Target, bacterial coenzyme PQQ synthesis protein D (PqqD): MSKLNSLAISENGFIFKPSTGESFTTNEIGLLIISFLKQGKTADEIINEITKEFDVDAISAGRDLYEYLDFLKREKMLD

Starting minibinder: NANEAQKNKEMHQRGEVEDFKDQPEKKEEIARLKRKVKKLYREIAKLPLDSEEAKRKYAEIDRLAFEIGNVLIEALAEQ

The two are predicted to dock like this:
Amino acid sequence: MSKLNSLAISENGFIFKPSTGESFTTNEIGLLIISFLKQGKTADEIINEITKEFDVDAISAGRDLYEYLDFLKREKMLD
Amino acid sequence: NANEAQKNKEMHQRGEVEDFKDQPEKKEEIARLKRKVKKLYREIAKLPLDSEEAKRKYAEIDRLAFEIGNVLIEALAEQ
């Protein structure tokens, strides 16, 4: 969780990692996932919120969530 | 439907400055703003946790991140 707090993130989908100088763009679902991770929500809670906000089923939301978590871990933005 | 599914699967993209084709002014602007963000993080590292000065510098970082994000997203959309 401390790694997420070290990122420069903006509502237009920009993510900047100051430690490496790398930057990324993300979409609305990605920003929502980061927001809920910062709140300490569980994977099940995040999946439920994704299905409520976007017109997707829980299986698709779960797949998207875990793919995004893998991305964050690969880029050292999440423990 | 297909466009929405594609959108949902593109939750993140790497947005490096060198990825922009023939956009030297946007590259320079992004690089300048990133240097300002890095400087602010270095200054924050020297400040007491939760100090008012650190809070002001985090607010500046948020503003800069939004500005970088607008330039970066526009540049990537023009590829």
């Amino acid at each position: 969780m401390s790694k997420l707090n070290s990122l420069a993130i903006s509502e237009n989908g920009f993510i900047f990692k100051p430690s490496t100088g790398e930057s990324f763009t993300t979409n609305e679902i990605g920003l929502l996932i980061i927001s809920f991770l910062k709140q300490g929500k569980t994977a099940d809670e995040i999946i439920n919120e994704i299905t409520k906000e976007f017109d997707v089923d829980a299986i698709s939301a779960g797949r998207d969530l875990y793919e995004y978590l893998d991305f964050l871990k690969r880029e050292k933005m999440l423990d | 439907n297909a466009n929405e599914a594609q959108k949902n699967k593109e939750m993140h993209q790497r947005g490096e400055v060198e990825d922009f084709k023939d956009q030297p002014e946007k590259k320079e602007e992004i690089a300048r703003l990133k240097r300002k963000v890095k400087k602010l993080y270095r200054e924050i590292a020297k400040l007491p946790l939760d100090s008012e000065e650190a809070k002001r510098k985090y607010a500046e970082i948020d503003r800069l991140a939004f500005e970088i994000g607008n330039v970066l997203i526009e540049a990537l959309a023009e590829q």

Every structure and binding outcome described here was predicted by computation, and none was measured.

## Mutant 1: Gly69Asn

Gly69Asn, in the binder's third helix, scored far below the starting design, which remained the template (the best design so far, on which each mutant was built). Gly69 had made only slight contact with target Asn12 and Phe14. The mutant could not be placed on the target with confidence, so its contacts were unknown, but there may have been too little room for an asparagine side chain.

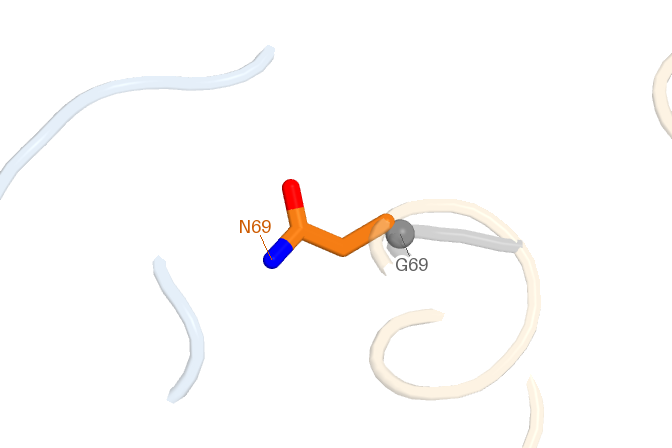
Gly69Asn is shown with the old binder laid onto the new pose, the old side chain in gray and the new in orange; target residues, blue in the close-ups, are too distant to appear here. Only one of the repeated predictions is pictured each time, with dashes for its possible hydrogen bonds; some don't hold up in repeat predictions, and the text doesn't count them.

## Mutant 2: Met11Trp

Met11Trp, in the loop before the binder's strand, left predicted affinity essentially unchanged and was not kept. Met11 had packed against target Asn27, Ile29, Asp64 and Tyr68 while its backbone hydrogen-bonded to Thr26 and Asn27. Tryptophan preserved these interactions and also reached target Ile33 and Leu65. The site evidently accepted a larger hydrophobic group without rewarding it.

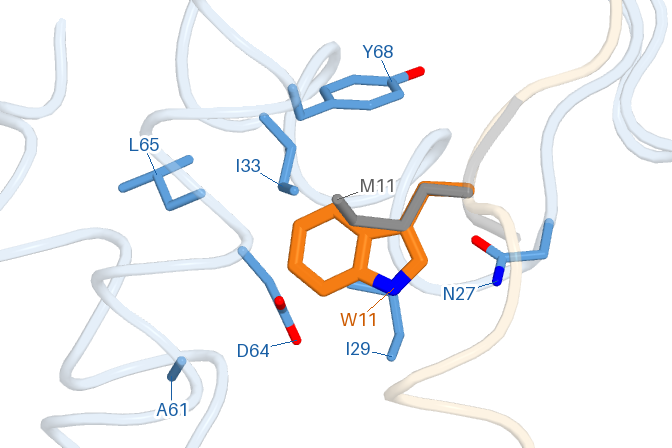
Met11Trp is shown among target Asn27, Ile29, Ile33, Asp64, Leu65 and Tyr68.

## Mutant 3: Gly15Ser

The Gly15Ser mutant scored level with the template, which was retained. Gly15, just past the binder's strand, had formed backbone hydrogen bonds with target Ser23. Serine kept them and added packing against target Ser23 and Phe24, but its small polar side chain probably buried too little surface to matter.

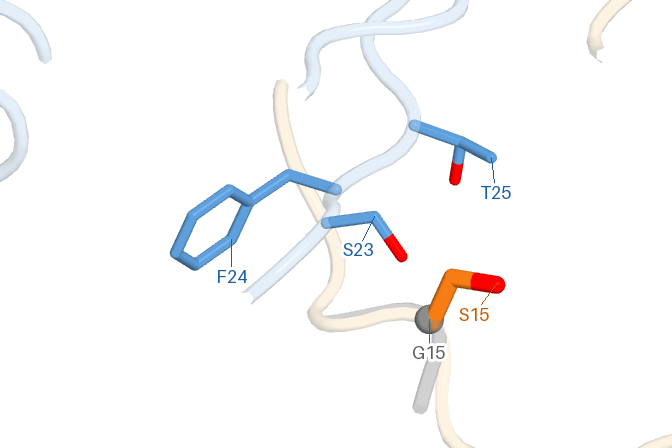
Gly15Ser appears beside target Ser23, Phe24 and Thr25.

## Mutant 4: Lys34Met + Phe66Ile

With Lys34Met + Phe66Ile, predicted affinity was much lower, and the pair was discarded. Lys34, in the binder's second helix, had rested on target Phe16 and hydrogen-bonded to Ser23. Phe66, in the third helix, had covered target Ser10, Glu11 and Asn12. No reliable model of the mutant complex emerged. Loss of the lysine's amino group or of the broad aromatic ring could have been responsible, and the two effects could not be separated.

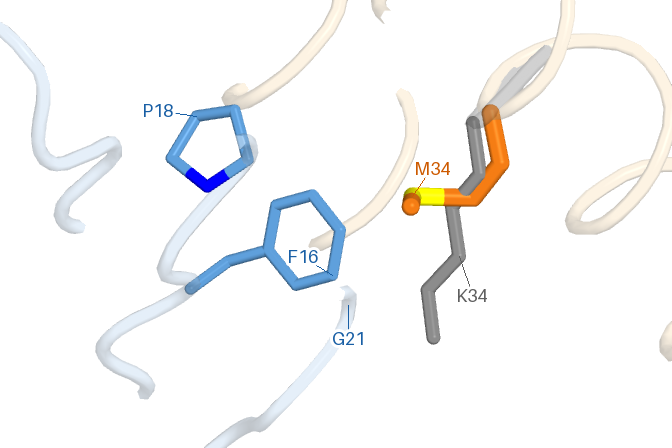
Lys34Met is shown near target Phe16, Pro18 and Gly21, with the old binder superimposed on the new pose.

## Mutant 5: Glu10Pro

Glu10Pro scored above the template and replaced it. The backbone of Glu10, in the loop before the binder's strand, had hydrogen-bonded to target Asn27, whereas proline only grazed target Thr26 and Asn27. The gains lay on either side: the backbone of binder Lys9 now bonded to target Asn27, and binder His12 bonded to target Glu67. Proline restricts backbone rotation and may have held the loop in a shape that presented its neighbors better.

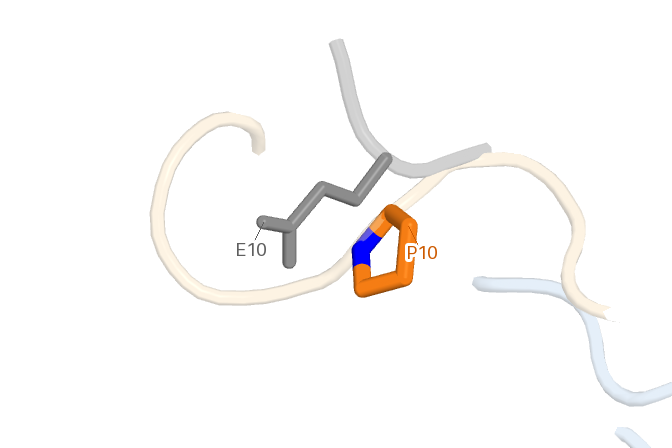
Glu10Pro is shown with no target residue near enough to be drawn.

## Mutant 6: Leu72Val

Leu72Val, in the binder's third helix, made no appreciable difference to predicted affinity, and the template stood. Leucine had contacted target Phe14 and Thr25, while the shorter valine reached only Phe14. Elsewhere, binder Gln6 gained a hydrogen bond to target Asn27 and binder Ala65 lost contact with target Phe14. These changes may have offset one another.

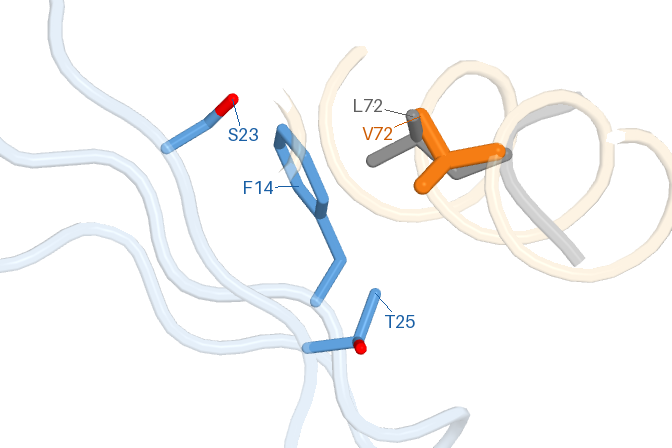
Leu72Val is drawn with target Phe14, Ser23 and Thr25.

## Mutant 7: Pro10Ile

Predicted affinity was lower for Pro10Ile, so proline stayed. Where proline had scarcely met the target, isoleucine packed against target Val56, Ala61 and Asp64, and its backbone bonded to Asn27 and Asp64. The binder shifted, however. Its Lys9 exchanged the backbone bond to target Asn27 for a salt bridge with Glu67, and its Met11 gained packing on target Ile29 and Ile33 but lost the bond to Thr26 and the packing on Asn27. The new contacts apparently did not compensate for displacing the loop.

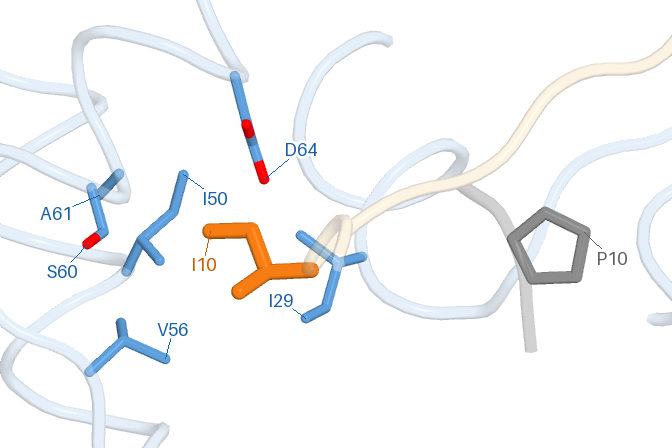
Pro10Ile is shown with target Ile29, Val56, Ala61 and Asp64, the old binder being overlaid on the new pose.

## Mutant 8: Gln6Arg

Gln6Arg, in the binder's first helix, scored on a par with the template and was not adopted. Both side chains lay against target Ile29, presumably through their methylene groups. Arginine formed no salt bridge, which suggested that its charge had little to contribute here.

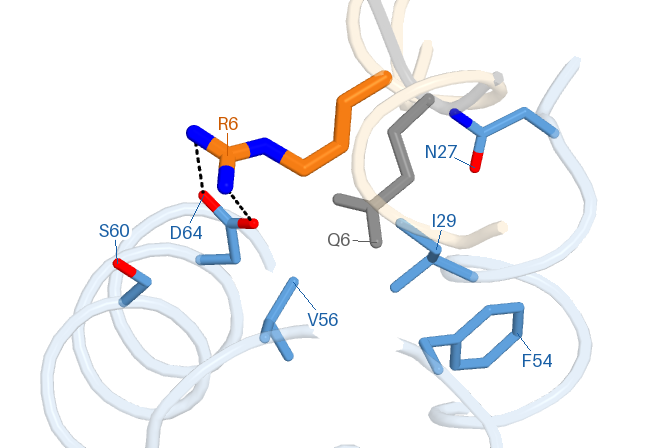
Gln6Arg appears with target Asn27, Ile29, Phe54, Val56, Ser60 and Asp64.

## Mutant 9: Phe66Tyr

For Phe66Tyr, predicted affinity was about the same, and phenylalanine was retained. Either ring packed against target Glu11 and Asn12, and the backbone hydrogen bond to Asn12 persisted. The added hydroxyl found no bonding partner on the target, consistent with the two aromatic residues being interchangeable.

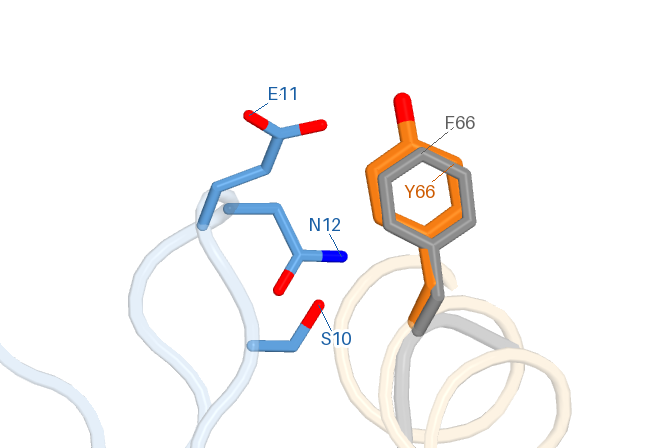
Phe66Tyr is shown beside target Ser10, Glu11 and Asn12.

## Mutant 10: Asn3Trp + Lys34Val

Asn3Trp + Lys34Val scored below the template, and neither substitution was kept. Asn3, in the binder's first helix, had only brushed target Val56, whereas tryptophan spread over a largely hydrophobic target patch of Ile29, Ile50, Phe54, Val56, Ala61 and Asp64. Binder Asn1 and Gln6 also gained hydrogen bonds, although binder Met11 lost contact with target Asp64. Binder Val34 kept the lysine's packing on target Phe16 but not its hydrogen bond to Ser23. That loss may have outweighed the new packing, but either substitution could have caused the decline.

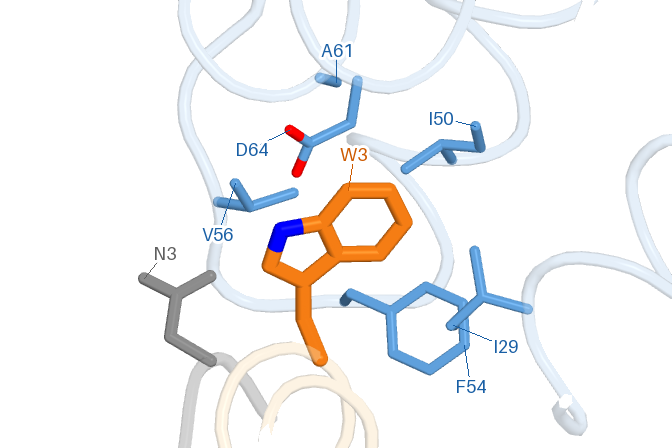
Asn3Trp is drawn among target Ile29, Ile50, Phe54, Val56, Ala61 and Asp64.

## Mutant 11: Gly15Val + Ile73Asp

Gly15Val + Ile73Asp gave higher predicted affinity, and this mutant became the template. Binder Val15 kept the backbone pairing with target Ser23, lost a further hydrogen bond to it, and added packing against target Ser23 and Phe24. In the binder's third helix, Ile73 had packed against target Asn12, which aspartate hardly reached. Binder Lys38 gained contact with target Pro18, binder Tyr41 bonded to the backbone of target Leu7, and binder Ala65 exchanged target Phe14 for Ala8. Valine's nonpolar packing was a plausible contributor, but neither substitution was tested alone.

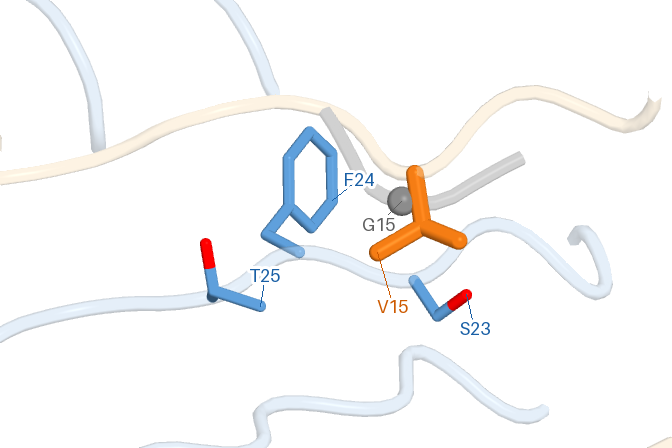
Gly15Val is shown next to target Ser23, Phe24 and Thr25.

## Mutant 12: Ile68Phe

The Ile68Phe mutant scored below the template and was dropped. Ile68, in the binder's third helix, had rested on target Phe14, and the larger ring extended to Phe16 and Ser23 as well. Binder Met11 and Lys34 gained contacts, but binder Phe66 lost its packing on target Ser10 and its backbone bond to Asn12, and binder Leu72 lost target Thr25. The added bulk seemed to unseat neighboring parts of the helix.

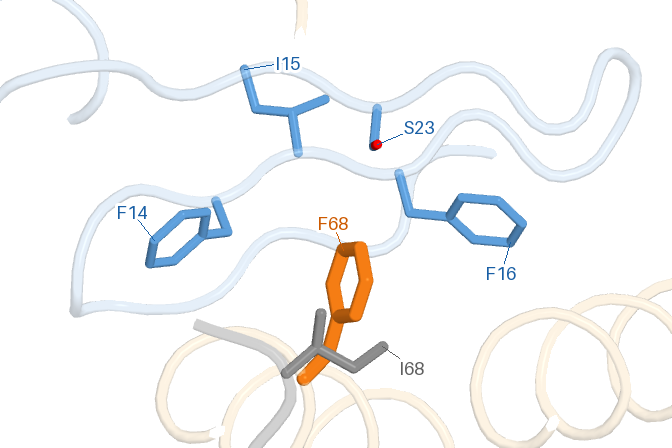
Ile68Phe appears with target Phe14, Ile15, Phe16 and Ser23.

## Mutant 13: Leu72Phe

Leu72Phe lowered predicted affinity, leaving the template in place. Phenylalanine maintained leucine's contact with target Phe14 but lost that with Thr25 and gained nothing in return. A large, rigid ring probably fitted poorly between the binder helix and the target's strands.

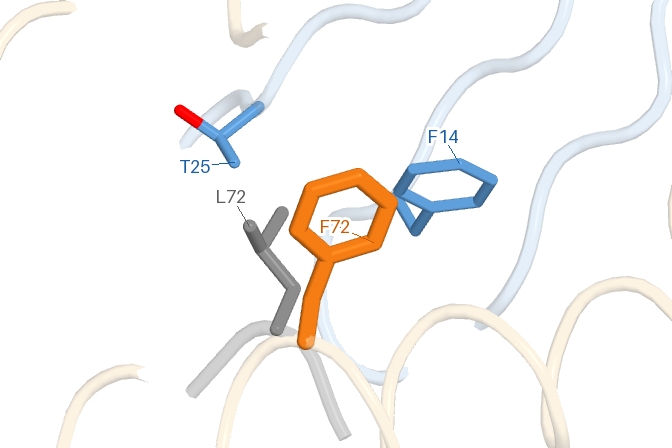
Leu72Phe is shown with target Phe14 and Thr25.

## Mutant 14: Ile68His

Ile68His scored below the template and was set aside. Histidine, like isoleucine, contacted target Phe14, but binder Phe66 lost its packing on target Ser10, as it had with Ile68Phe. Both ring substitutions thus disturbed the same neighbor, suggesting that an aliphatic shape suited position 68 better.

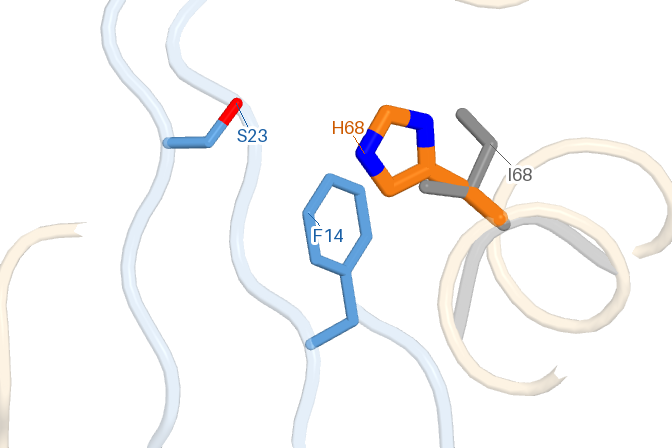
Ile68His is drawn beside target Phe14 and Ser23.

## Mutant 15: Leu72Val

Leu72Val, now made in the template carrying Val15 and Asp73, gave much higher predicted affinity and was carried forward. Leucine had packed against target Phe14 and Thr25, both of which valine only skimmed. Binder Lys9 and Lys34 gained hydrogen bonds to the backbones of target Asn12 and Gly21, respectively, and binder Tyr41 gained packing on target Phe16. The contacts that binder Lys38, Tyr41 and Ala65 had acquired in mutant 11 disappeared.

The smaller side chain may have let the binder settle differently on the target. Because the same substitution had been neutral in mutant 6, its benefit appeared to depend on Val15, Asp73 or both.

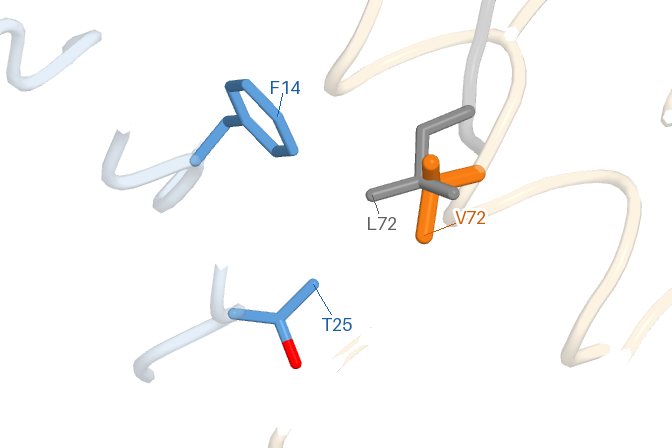
Leu72Val appears next to target Phe14 and Thr25.

## Mutant 16: Lys9Gln

Predicted affinity was lower with Lys9Gln, and lysine was kept. From the loop before the binder's strand, Lys9 had hydrogen-bonded to the backbones of target Asn12 and Thr26 and packed along Thr26 and Asn27. Glutamine retained only the bond from its own backbone to target Asn27. The shorter, neutral side chain presumably could not replace lysine's long reach to the target's carbonyl groups.

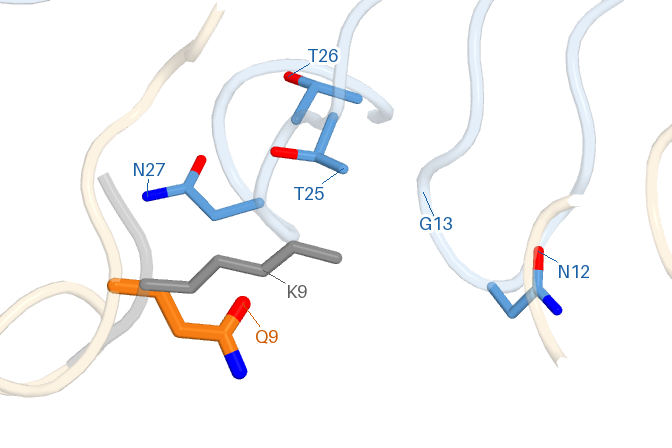
Lys9Gln is shown with target Asn12, Gly13, Thr25, Thr26 and Asn27.

## Mutant 17: Met11Asp

Met11Asp scored below the template and was not retained. Methionine had packed against target Asn27, Asp64, Glu67 and Tyr68. Aspartate added hydrogen bonds to Asn27 but lost the rest of that packing. Binder Asn8 gained contacts with target Asp55, while binder Lys9 met target Asp64 and lost its bonds to Asn12 and Thr26. Given that tryptophan had been tolerated, a short, negatively charged side chain seemed ill suited to this partly hydrophobic, partly acidic surface.

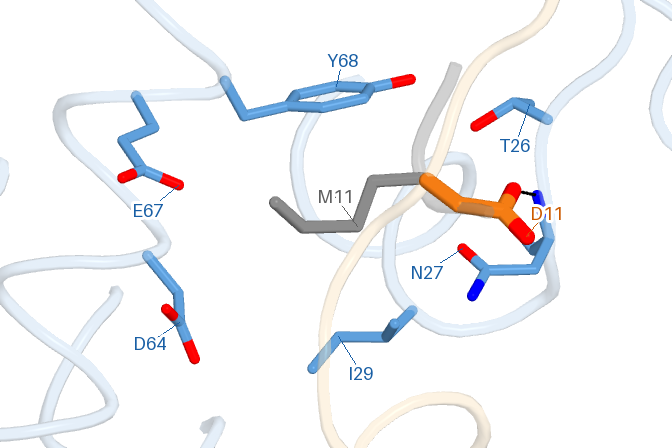
Met11Asp is drawn among target Thr26, Asn27, Ile29, Asp64, Glu67 and Tyr68.

## Mutant 18: Val15His

With Val15His, predicted affinity was far lower, and the template was unchanged. Histidine kept valine's backbone pairing with target Ser23 and its packing on Phe24, and it added packing and a hydrogen bond at Thr25. A further backbone bond to target Ser23 was lost, as were the contact of binder Met11 with target Glu67 and the bond from binder Lys34 to target Gly21. The ring may have been too bulky, although the contacts did not fully explain the size of the drop.

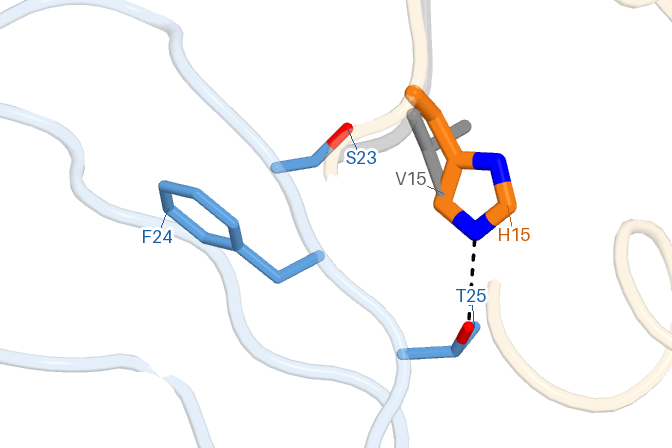
Val15His is shown beside target Ser23, Phe24 and Thr25.

## Final design

Mutant 15 was the best design overall. It carried Glu10Pro + Gly15Val + Leu72Val + Ile73Asp, scored far above the starting design and had a confidently predicted interface.

Final sequence: NANEAQKNKPMHQRVEVEDFKDQPEKKEEIARLKRKVKKLYREIAKLPLDSEEAKRKYAEIDRLAFEIGNVVDEALAEQ

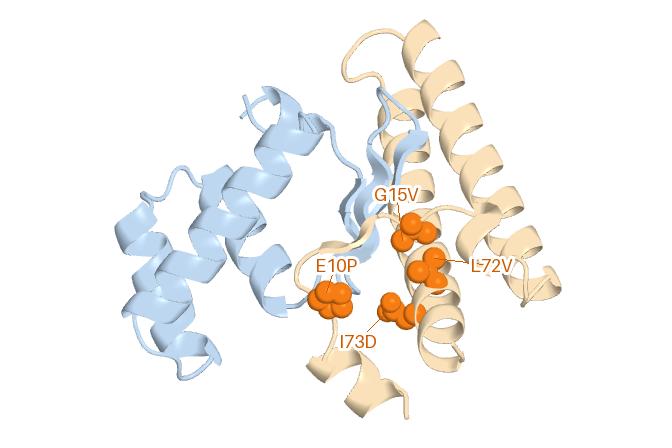
The whole final complex is shown with the target in pale blue, the binder in pale orange and the side chains that differ from the start as orange spheres.

## What the predictions favored

The predictions favored a binder that paired a short strand with the target's own, through backbone bonds from binder Gln13 and Val15 to target Thr25 and Ser23. Along it, binder His12 engaged target Glu67, Tyr68 and Phe71, and binder Arg14 formed salt bridges with target Glu22 and Glu75, although neither was varied. The preceding binder loop did best with a long hydrogen-bond donor, lysine, at position 9, proline at 10, and a large hydrophobic residue, methionine or tryptophan, at 11. Position 15 accepted compact side chains.

The binder's helices supplied the rest of the interface. Its Lys34, Val37, Lys38 and Tyr41 surrounded target Phe16, with Lys34 also bonding to target Gly21 and Ser23. Against target Ser10 to Phe14, the models favored a binder helix with an aromatic residue at 66, isoleucine at 68 and glycine at 69, while binder Asn70 bonded to target Asn12. Valine was preferred at 72 once Val15 and Asp73 were present in the binder.

The predictions argued against rings at binder positions 15, 68 and 72, asparagine at 69, aspartate at 11, isoleucine at 10 and glutamine at 9. Replacing binder Lys34 also looked risky, though it was only tested alongside other substitutions. Extra contacts at a substituted residue were a poor guide to predicted affinity, which seemed to depend more on how the rest of the interface was seated.